The starting design is a 63-residue helical minibinder set against an acyl carrier protein from an unclassified Micromonospora. Its second and fourth helices lie against a largely helical face of the target, while a loop and the third helix meet one edge of that face.

Target sequence: MRMTITEEVQQQIAAVCEVGLEEIDLAARLSDLPHMDSLRFVELVAWARDRWQIDLRWNTLLDVQTGHAFVDLIEAARGRDLPEQRPHPSPDLRPGL

Starting binder sequence: SMKEKYLKKIYENLVSWGISEEKAKSFVSLIKEFNTSEERVKALLEVIESGKGKEFLKKLLDN

Predicted complex (target, then binder):
Amino acid sequence: MRMTITEEVQQQIAAVCEVGLEEIDLAARLSDLPHMDSLRFVELVAWARDRWQIDLRWNTLLDVQTGHAFVDLIEAARGRDLPEQRPHPSPDLRPGL
Amino acid sequence: SMKEKYLKKIYENLVSWGISEEKAKSFVSLIKEFNTSEERVKALLEVIESGKGKEFLKKLLDN
């Protein structure tokens, strides 16, 4: 039974903050989560880097405001660690303004 | 206040390790943003002064 990244992150935040899973709202600001502090955030970052073997750079972490944004950062870092670039990417045809 | 004294010492330790002043300021700003209690800031300072996690924090903040 495999958890999504979102589910794993929510569970880990709850564990690090020592609260129930139901108290963690990934849409809320991380700083507003119960018992969350900078040390717990650094522990969360260390856990994520180890769990997925990814490089979470400090400058990008400074822009993370919510648990959802943290999940998005993890997903983006995992995509960079995979051979995702194509030999000839399609042109971007979106309408320009 | 004692929290600000601890934050200043955290900053000074990071810079002494060779971390840029810009990165050290951003780390202290993060501590303040997370409403970290005085007691938890003091605990972090004690960990830093003991040398635990130095290589992890340098790696995180410099790269």

Binder Phe34 nestles among target Leu30, Ser31, Met36, Asp37, Ser38 and Phe41. Target Trp58 takes a hydrogen bond from binder Ser26 and is flanked by binder Phe27, Leu30, Leu60 and Leu61. Binder Phe56 covers target Val42 and Ala46, and binder Thr36 and Arg40 make polar contacts with target Ser38 and Asp37, respectively. Every structure here is a computer prediction, and every outcome is calculated from its interface rather than measured.

The first trial changes binder leucine 44 to lysine, and the variant underperforms the starting design in silico. Leu44, in the third helix, only grazes target Leu39, yet with lysine the binder cannot be placed reliably. A charge may be unwelcome beside that nonpolar side chain, but there are no dependable contacts to confirm this. Leucine stays.

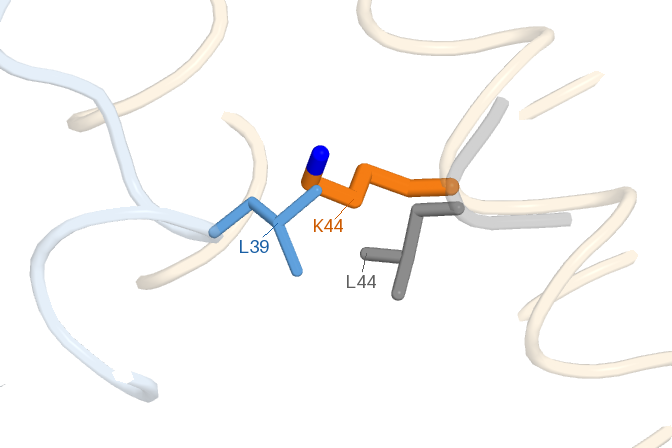
Leucine 44 to lysine is overlaid on the earlier design's pose near target Leu39, with the old side chain gray, the new one orange and the target blue. In every panel, a dashed line is a polar contact in that particular model; a bond that most other predictions lack is treated as absent in the text.

Changing binder asparagine 35 to aspartate is predicted to be very helpful. Asn35, in the loop after the second helix, has no lasting partner, whereas Asp35 hydrogen-bonds to both the backbone and the side chain of target Ser38. That serine begins a helix, where exposed backbone amides suit a carboxylate, and this probably outweighs repulsion from nearby target Asp37. Binder Glu33 also gains a hydrogen bond to target Ser31, while binder Ile31 and Thr36 give up some contact. This becomes the best design so far.

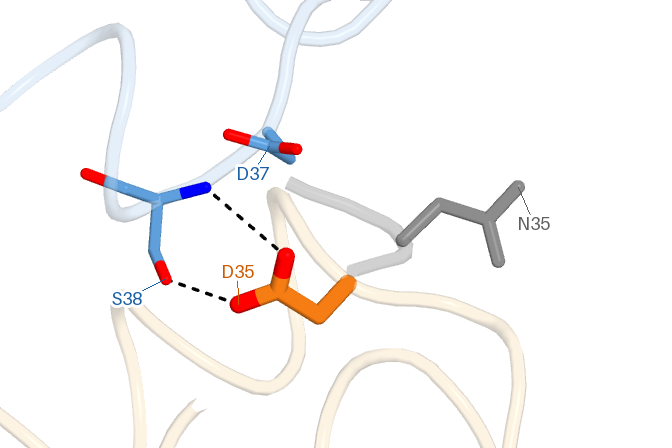
Asparagine 35 to aspartate is shown with target Asp37 and Ser38.

Next, binder phenylalanine 34 to tryptophan is expected to hurt. The larger ring keeps most of the same neighbors but loses target Asp37, and binder Glu33 parts from target Ser31. The hollow seems to admit tryptophan at some cost in fit, and the change is dropped.

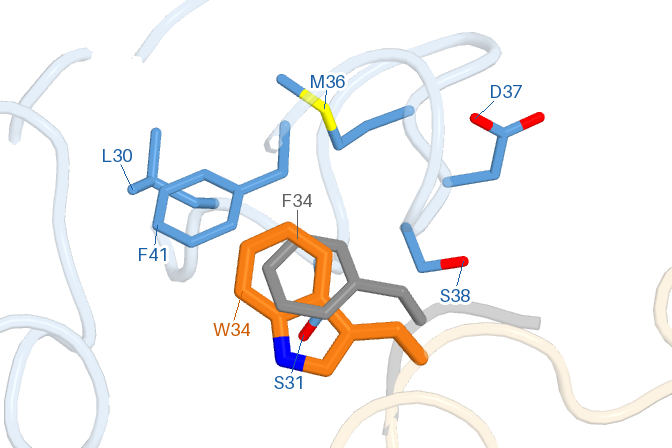
Phenylalanine 34 to tryptophan is shown among target Leu30, Ser31, Met36, Asp37, Ser38 and Phe41.

At the same position, phenylalanine 34 to serine underperforms by a wide margin in silico. Serine holds none of the ring's contacts, and the binder settles in another orientation. A small polar group presumably cannot fill the space between target Leu30, Met36 and Phe41, which suggests that the ring anchors the binder.

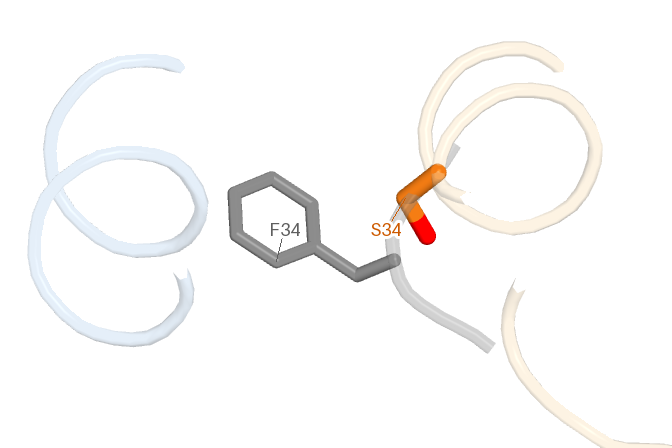
Phenylalanine 34 to serine is shown with the old binder overlaid on the new pose and no target residue near enough to draw.

Binder aspartate 35 to lysine is predicted to be very harmful. The hydrogen bonds from this position to target Ser38 disappear, and binder Ile31, Glu33 and Thr36 revert to their starting pattern. Although lysine might seem a natural partner for target Asp37, it forms no stable contact. Accepting hydrogen bonds appears to matter more here than complementing the nearest charge.

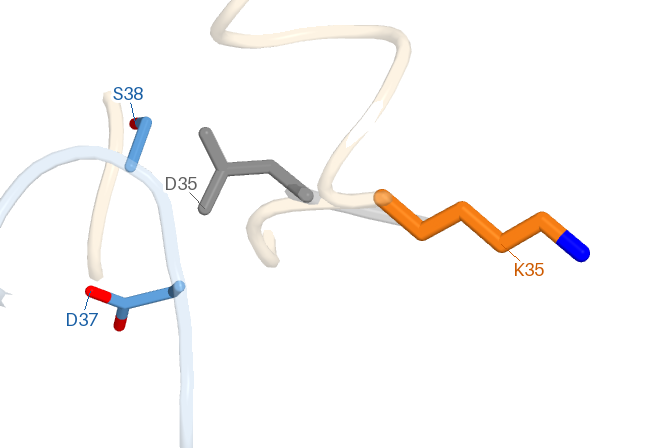
Aspartate 35 to lysine is shown beside target Asp37 and Ser38.

Two binder changes come together, phenylalanine 27 to valine and leucine 44 to asparagine, and the pair is expected to hurt considerably. Val27 still touches target Trp58. Asn44 remains against target Leu39 and adds a hydrogen bond to Ser38, while binder Val47 also reaches target Leu39. The contacts alone do not explain the loss. Both changes remove nonpolar surface, a possible cause, but neither can be blamed separately.

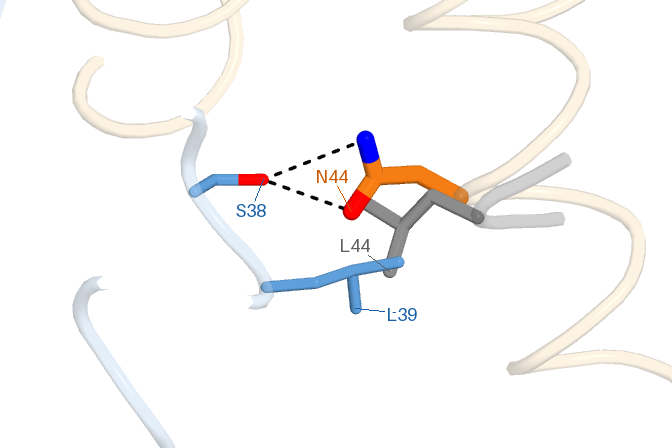
Leucine 44 to asparagine is shown with target Ser38 and Leu39.

In the binder's fourth helix, leucine 60 to tyrosine greatly underperforms in silico. Leucine rests against target Trp58, whereas tyrosine lies against Ala46 and makes backbone hydrogen bonds to target Arg49 and Trp58. Binder Asn63 gains contact with target Arg49, but binder Ser26 loses its hydrogen bond to Trp58. The bulkier ring may disturb how the binder sits around the tryptophan.

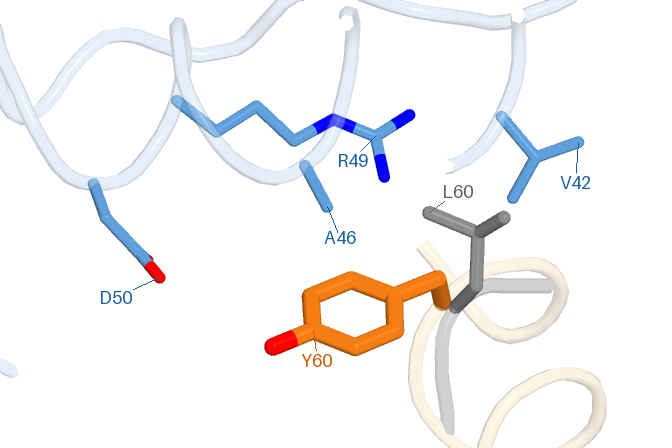
Leucine 60 to tyrosine is shown near target Val42, Ala46, Arg49 and Asp50, with the old binder overlaid on the new pose.

Changing binder phenylalanine 34 to valine is predicted to do substantial harm. The binder shifts, and Val34 meets target Val42 instead of the hollow beside Phe41. Being hydrophobic is apparently not enough at this position, since a short, branched side chain lacks the reach and flat surface of a ring.

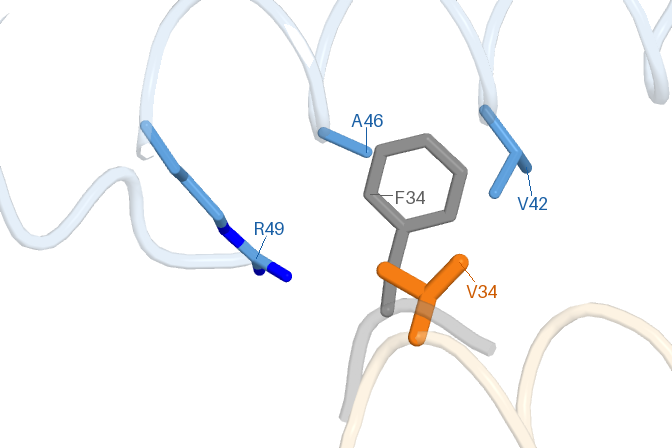
Phenylalanine 34 to valine is shown near target Val42, Ala46 and Arg49, with the old binder superimposed on the new pose.

With binder leucine 30 changed to tyrosine, the design underperforms in silico. This second-helix position keeps target Phe41 and Trp58, trades Ser38 for Leu62, and adds a hydrogen bond to the backbone of target Val64. Binder Val47 picks up target Leu39, but binder Glu33 loses target Ser31. Accommodating the longer side chain may cost more than its new contacts return.

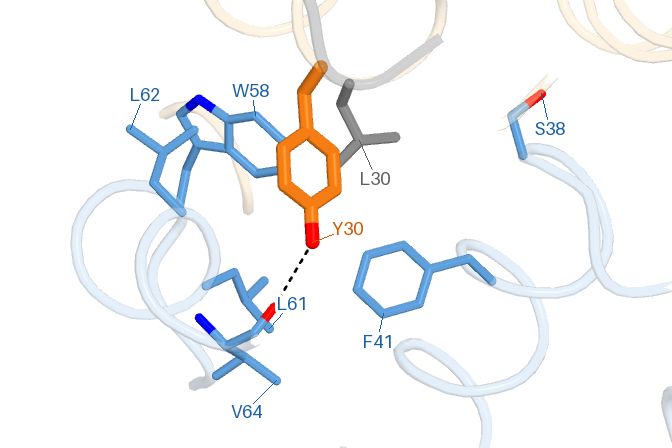
Leucine 30 to tyrosine is shown among target Ser38, Phe41, Trp58, Leu61, Leu62 and Val64.

Binder leucine 44 to tyrosine is expected to hurt. The ring touches target Ser38 as well as Leu39, while the link between binder Glu33 and target Ser31 is lost. Extra bulk at this edge may nudge neighboring residues out of place. The best design so far still differs from the start only by Asp35.

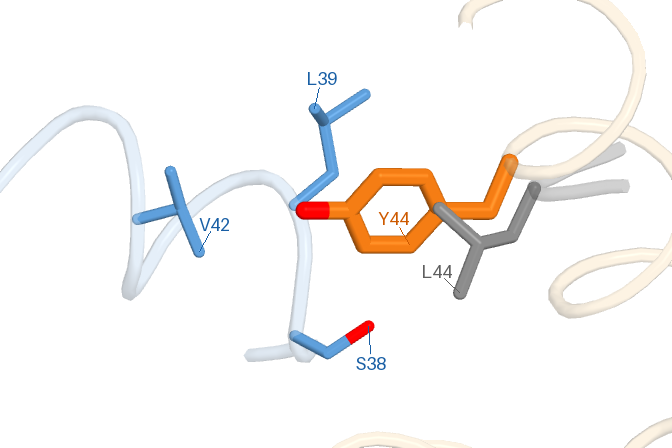
Leucine 44 to tyrosine is shown with target Ser38, Leu39 and Val42.

The next trial pairs binder isoleucine 31 to valine with phenylalanine 56 to leucine, and it outperforms the best design so far in silico. Position 31 only brushes target Ser38, before and after. Leu56 keeps target Val42 but lets go of Ala46, and binder Leu57 now joins it on Val42, although binder Glu33 loses its hydrogen bond to target Ser31. Smaller side chains may let the fourth helix settle more snugly, but the trial does not separate the two changes. Both are carried forward.

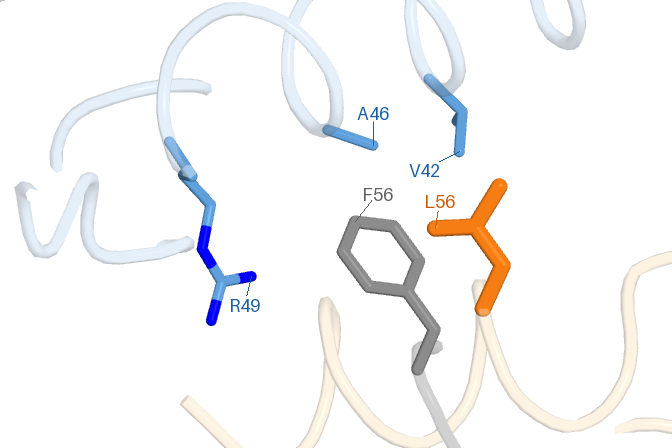
Phenylalanine 56 to leucine is shown with target Val42, Ala46 and Arg49.

Together, binder aspartate 35 to tryptophan and lysine 59 to serine are predicted to be very harmful. Trp35 spreads over target Met36, Asp37 and Ser38 and hydrogen-bonds to the Met36 backbone, but forfeits the bonds to Ser38. Ser59 removes a positive charge near target Arg49 and scarcely reaches that residue. Binder Phe27 and Leu56 gain contact with target Ser38 and Ala46, respectively. Losing the carboxylate is a plausible cause, given the result with Lys35, though Ser59 may contribute.

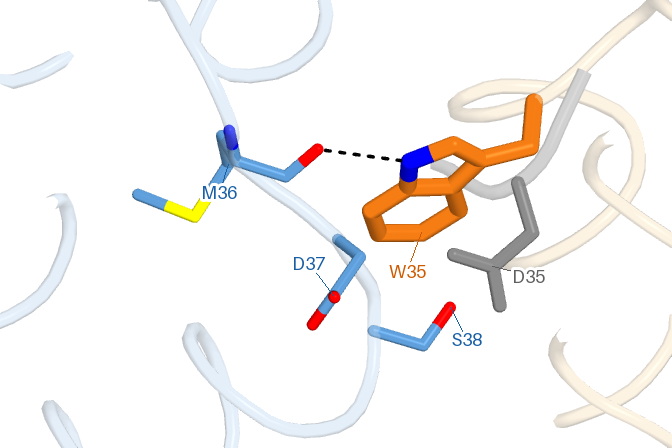
Aspartate 35 to tryptophan is shown beside target Met36, Asp37 and Ser38.

At the binder's C-terminus, asparagine 63 to valine underperforms in silico. Asn63 hydrogen-bonds to target Asp55, whereas valine finds no steady partner, and renewed contact between binder Leu56 and target Ala46 does not make up for it. This polar rim seems to prefer a side chain able to form hydrogen bonds, and asparagine stays.

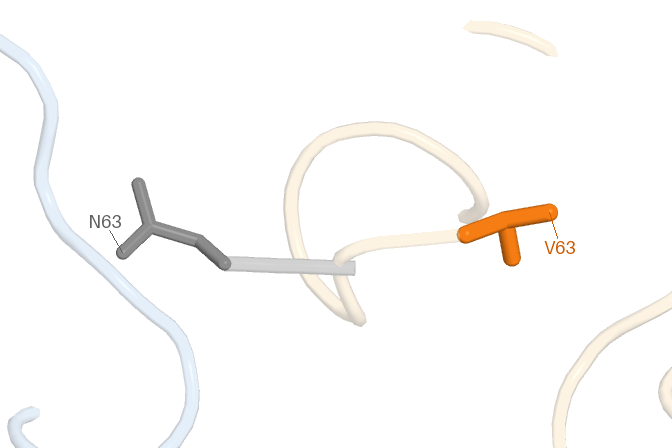
Asparagine 63 to valine is shown with the old binder overlaid on the new pose and no target residue within drawing distance.

Binder leucine 60 to alanine is expected to help. It gives up packing against target Val42 and Trp58 and makes a backbone hydrogen bond to target Arg49, while binder Lys59 no longer sits close to that arginine's positive charge. Tyr60 also bonds to Arg49 through the backbone, so that bond alone is unlikely to explain the gain. More probably, a small side chain allows it without crowding, and reduced repulsion adds to the benefit. Ala60 joins the best design so far.

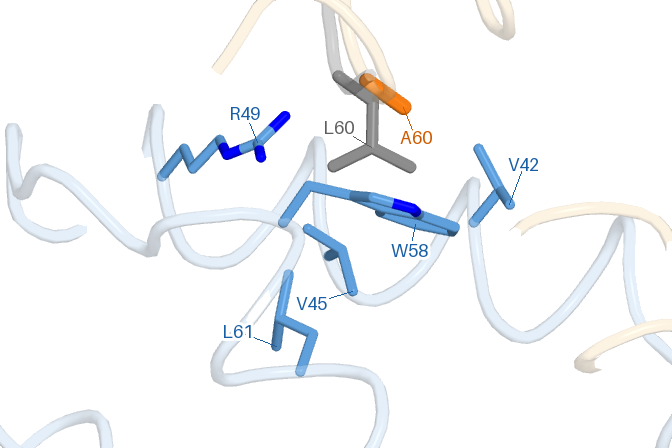
Leucine 60 to alanine is shown among target Val42, Val45, Arg49, Trp58 and Leu61.

Combining binder leucine 30 to methionine with phenylalanine 34 to methionine gives a variant that sharply underperforms in silico. Met30 retains target Ser38, Phe41 and Trp58. Met34 still reaches target Leu30, Met36, Asp37 and Phe41, but loses Ser31 and Ser38. A flexible chain may fill the hollow less well than a rigid ring, although the cost cannot be assigned to either change alone.

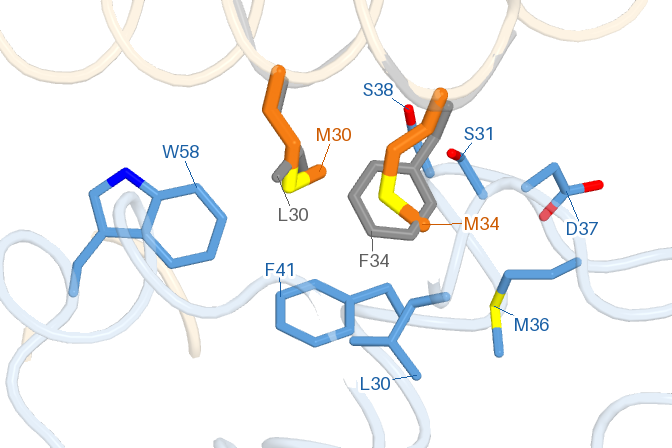
Phenylalanine 34 to methionine and leucine 30 to methionine are shown with target Leu30, Ser31, Met36, Asp37, Ser38, Phe41 and Trp58.

Binder phenylalanine 34 to lysine, made alongside leucine 44 to phenylalanine, is predicted to be severely harmful. Beforehand, Phe34 fills its hollow and Leu44 lightly touches target Ser38 and Leu39; afterward, no trustworthy arrangement of the complex emerges. A penalty for putting a charge in a largely nonpolar hollow would fit the other results at position 34, but Phe44 may share the responsibility. Neither change is kept.

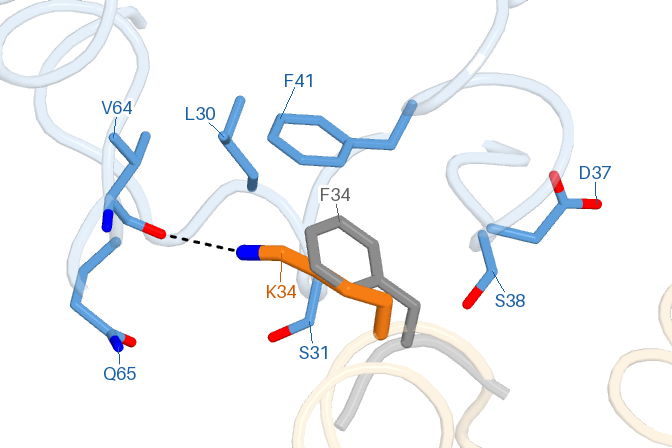
Phenylalanine 34 to lysine is shown with target Leu30, Ser31, Asp37, Ser38, Phe41, Val64 and Gln65.

The best design overall carries isoleucine 31 to valine, asparagine 35 to aspartate, phenylalanine 56 to leucine and leucine 60 to alanine. It far outperforms the starting design in silico, and its interface is predicted with confidence.

Final binder sequence: SMKEKYLKKIYENLVSWGISEEKAKSFVSLVKEFDTSEERVKALLEVIESGKGKELLKKALDN

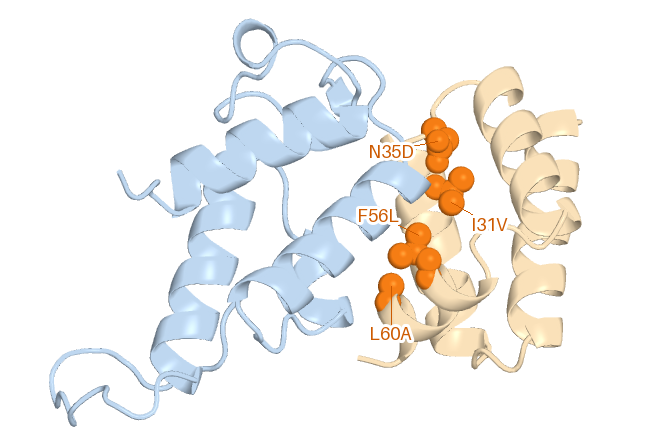
The whole final complex is shown with the target pale blue, the binder pale orange and the side chains that differ from the start as orange spheres.

Against this target, the predictions favor above all a phenylalanine at binder position 34, filling the hollow lined by target Leu30, Met36 and Phe41, and an aspartate at 35, accepting hydrogen bonds from target Ser38. Around target Trp58, they favor retaining the hydrogen bond from binder Ser26 and the nonpolar packing of binder Phe27, Leu30 and Leu61. Modest side chains suit the fourth helix, with binder Leu56 (tested only together with Val31) and Leu57 on target Val42, and alanine at 60 beside target Arg49. Leucine remains preferred at binder position 44, as does polar asparagine at 63. The predictions argue against replacing the ring at 34 or the carboxylate at 35, placing lysine at 44, or introducing bulky tyrosine at 30, 44 or 60, even where it makes new contacts.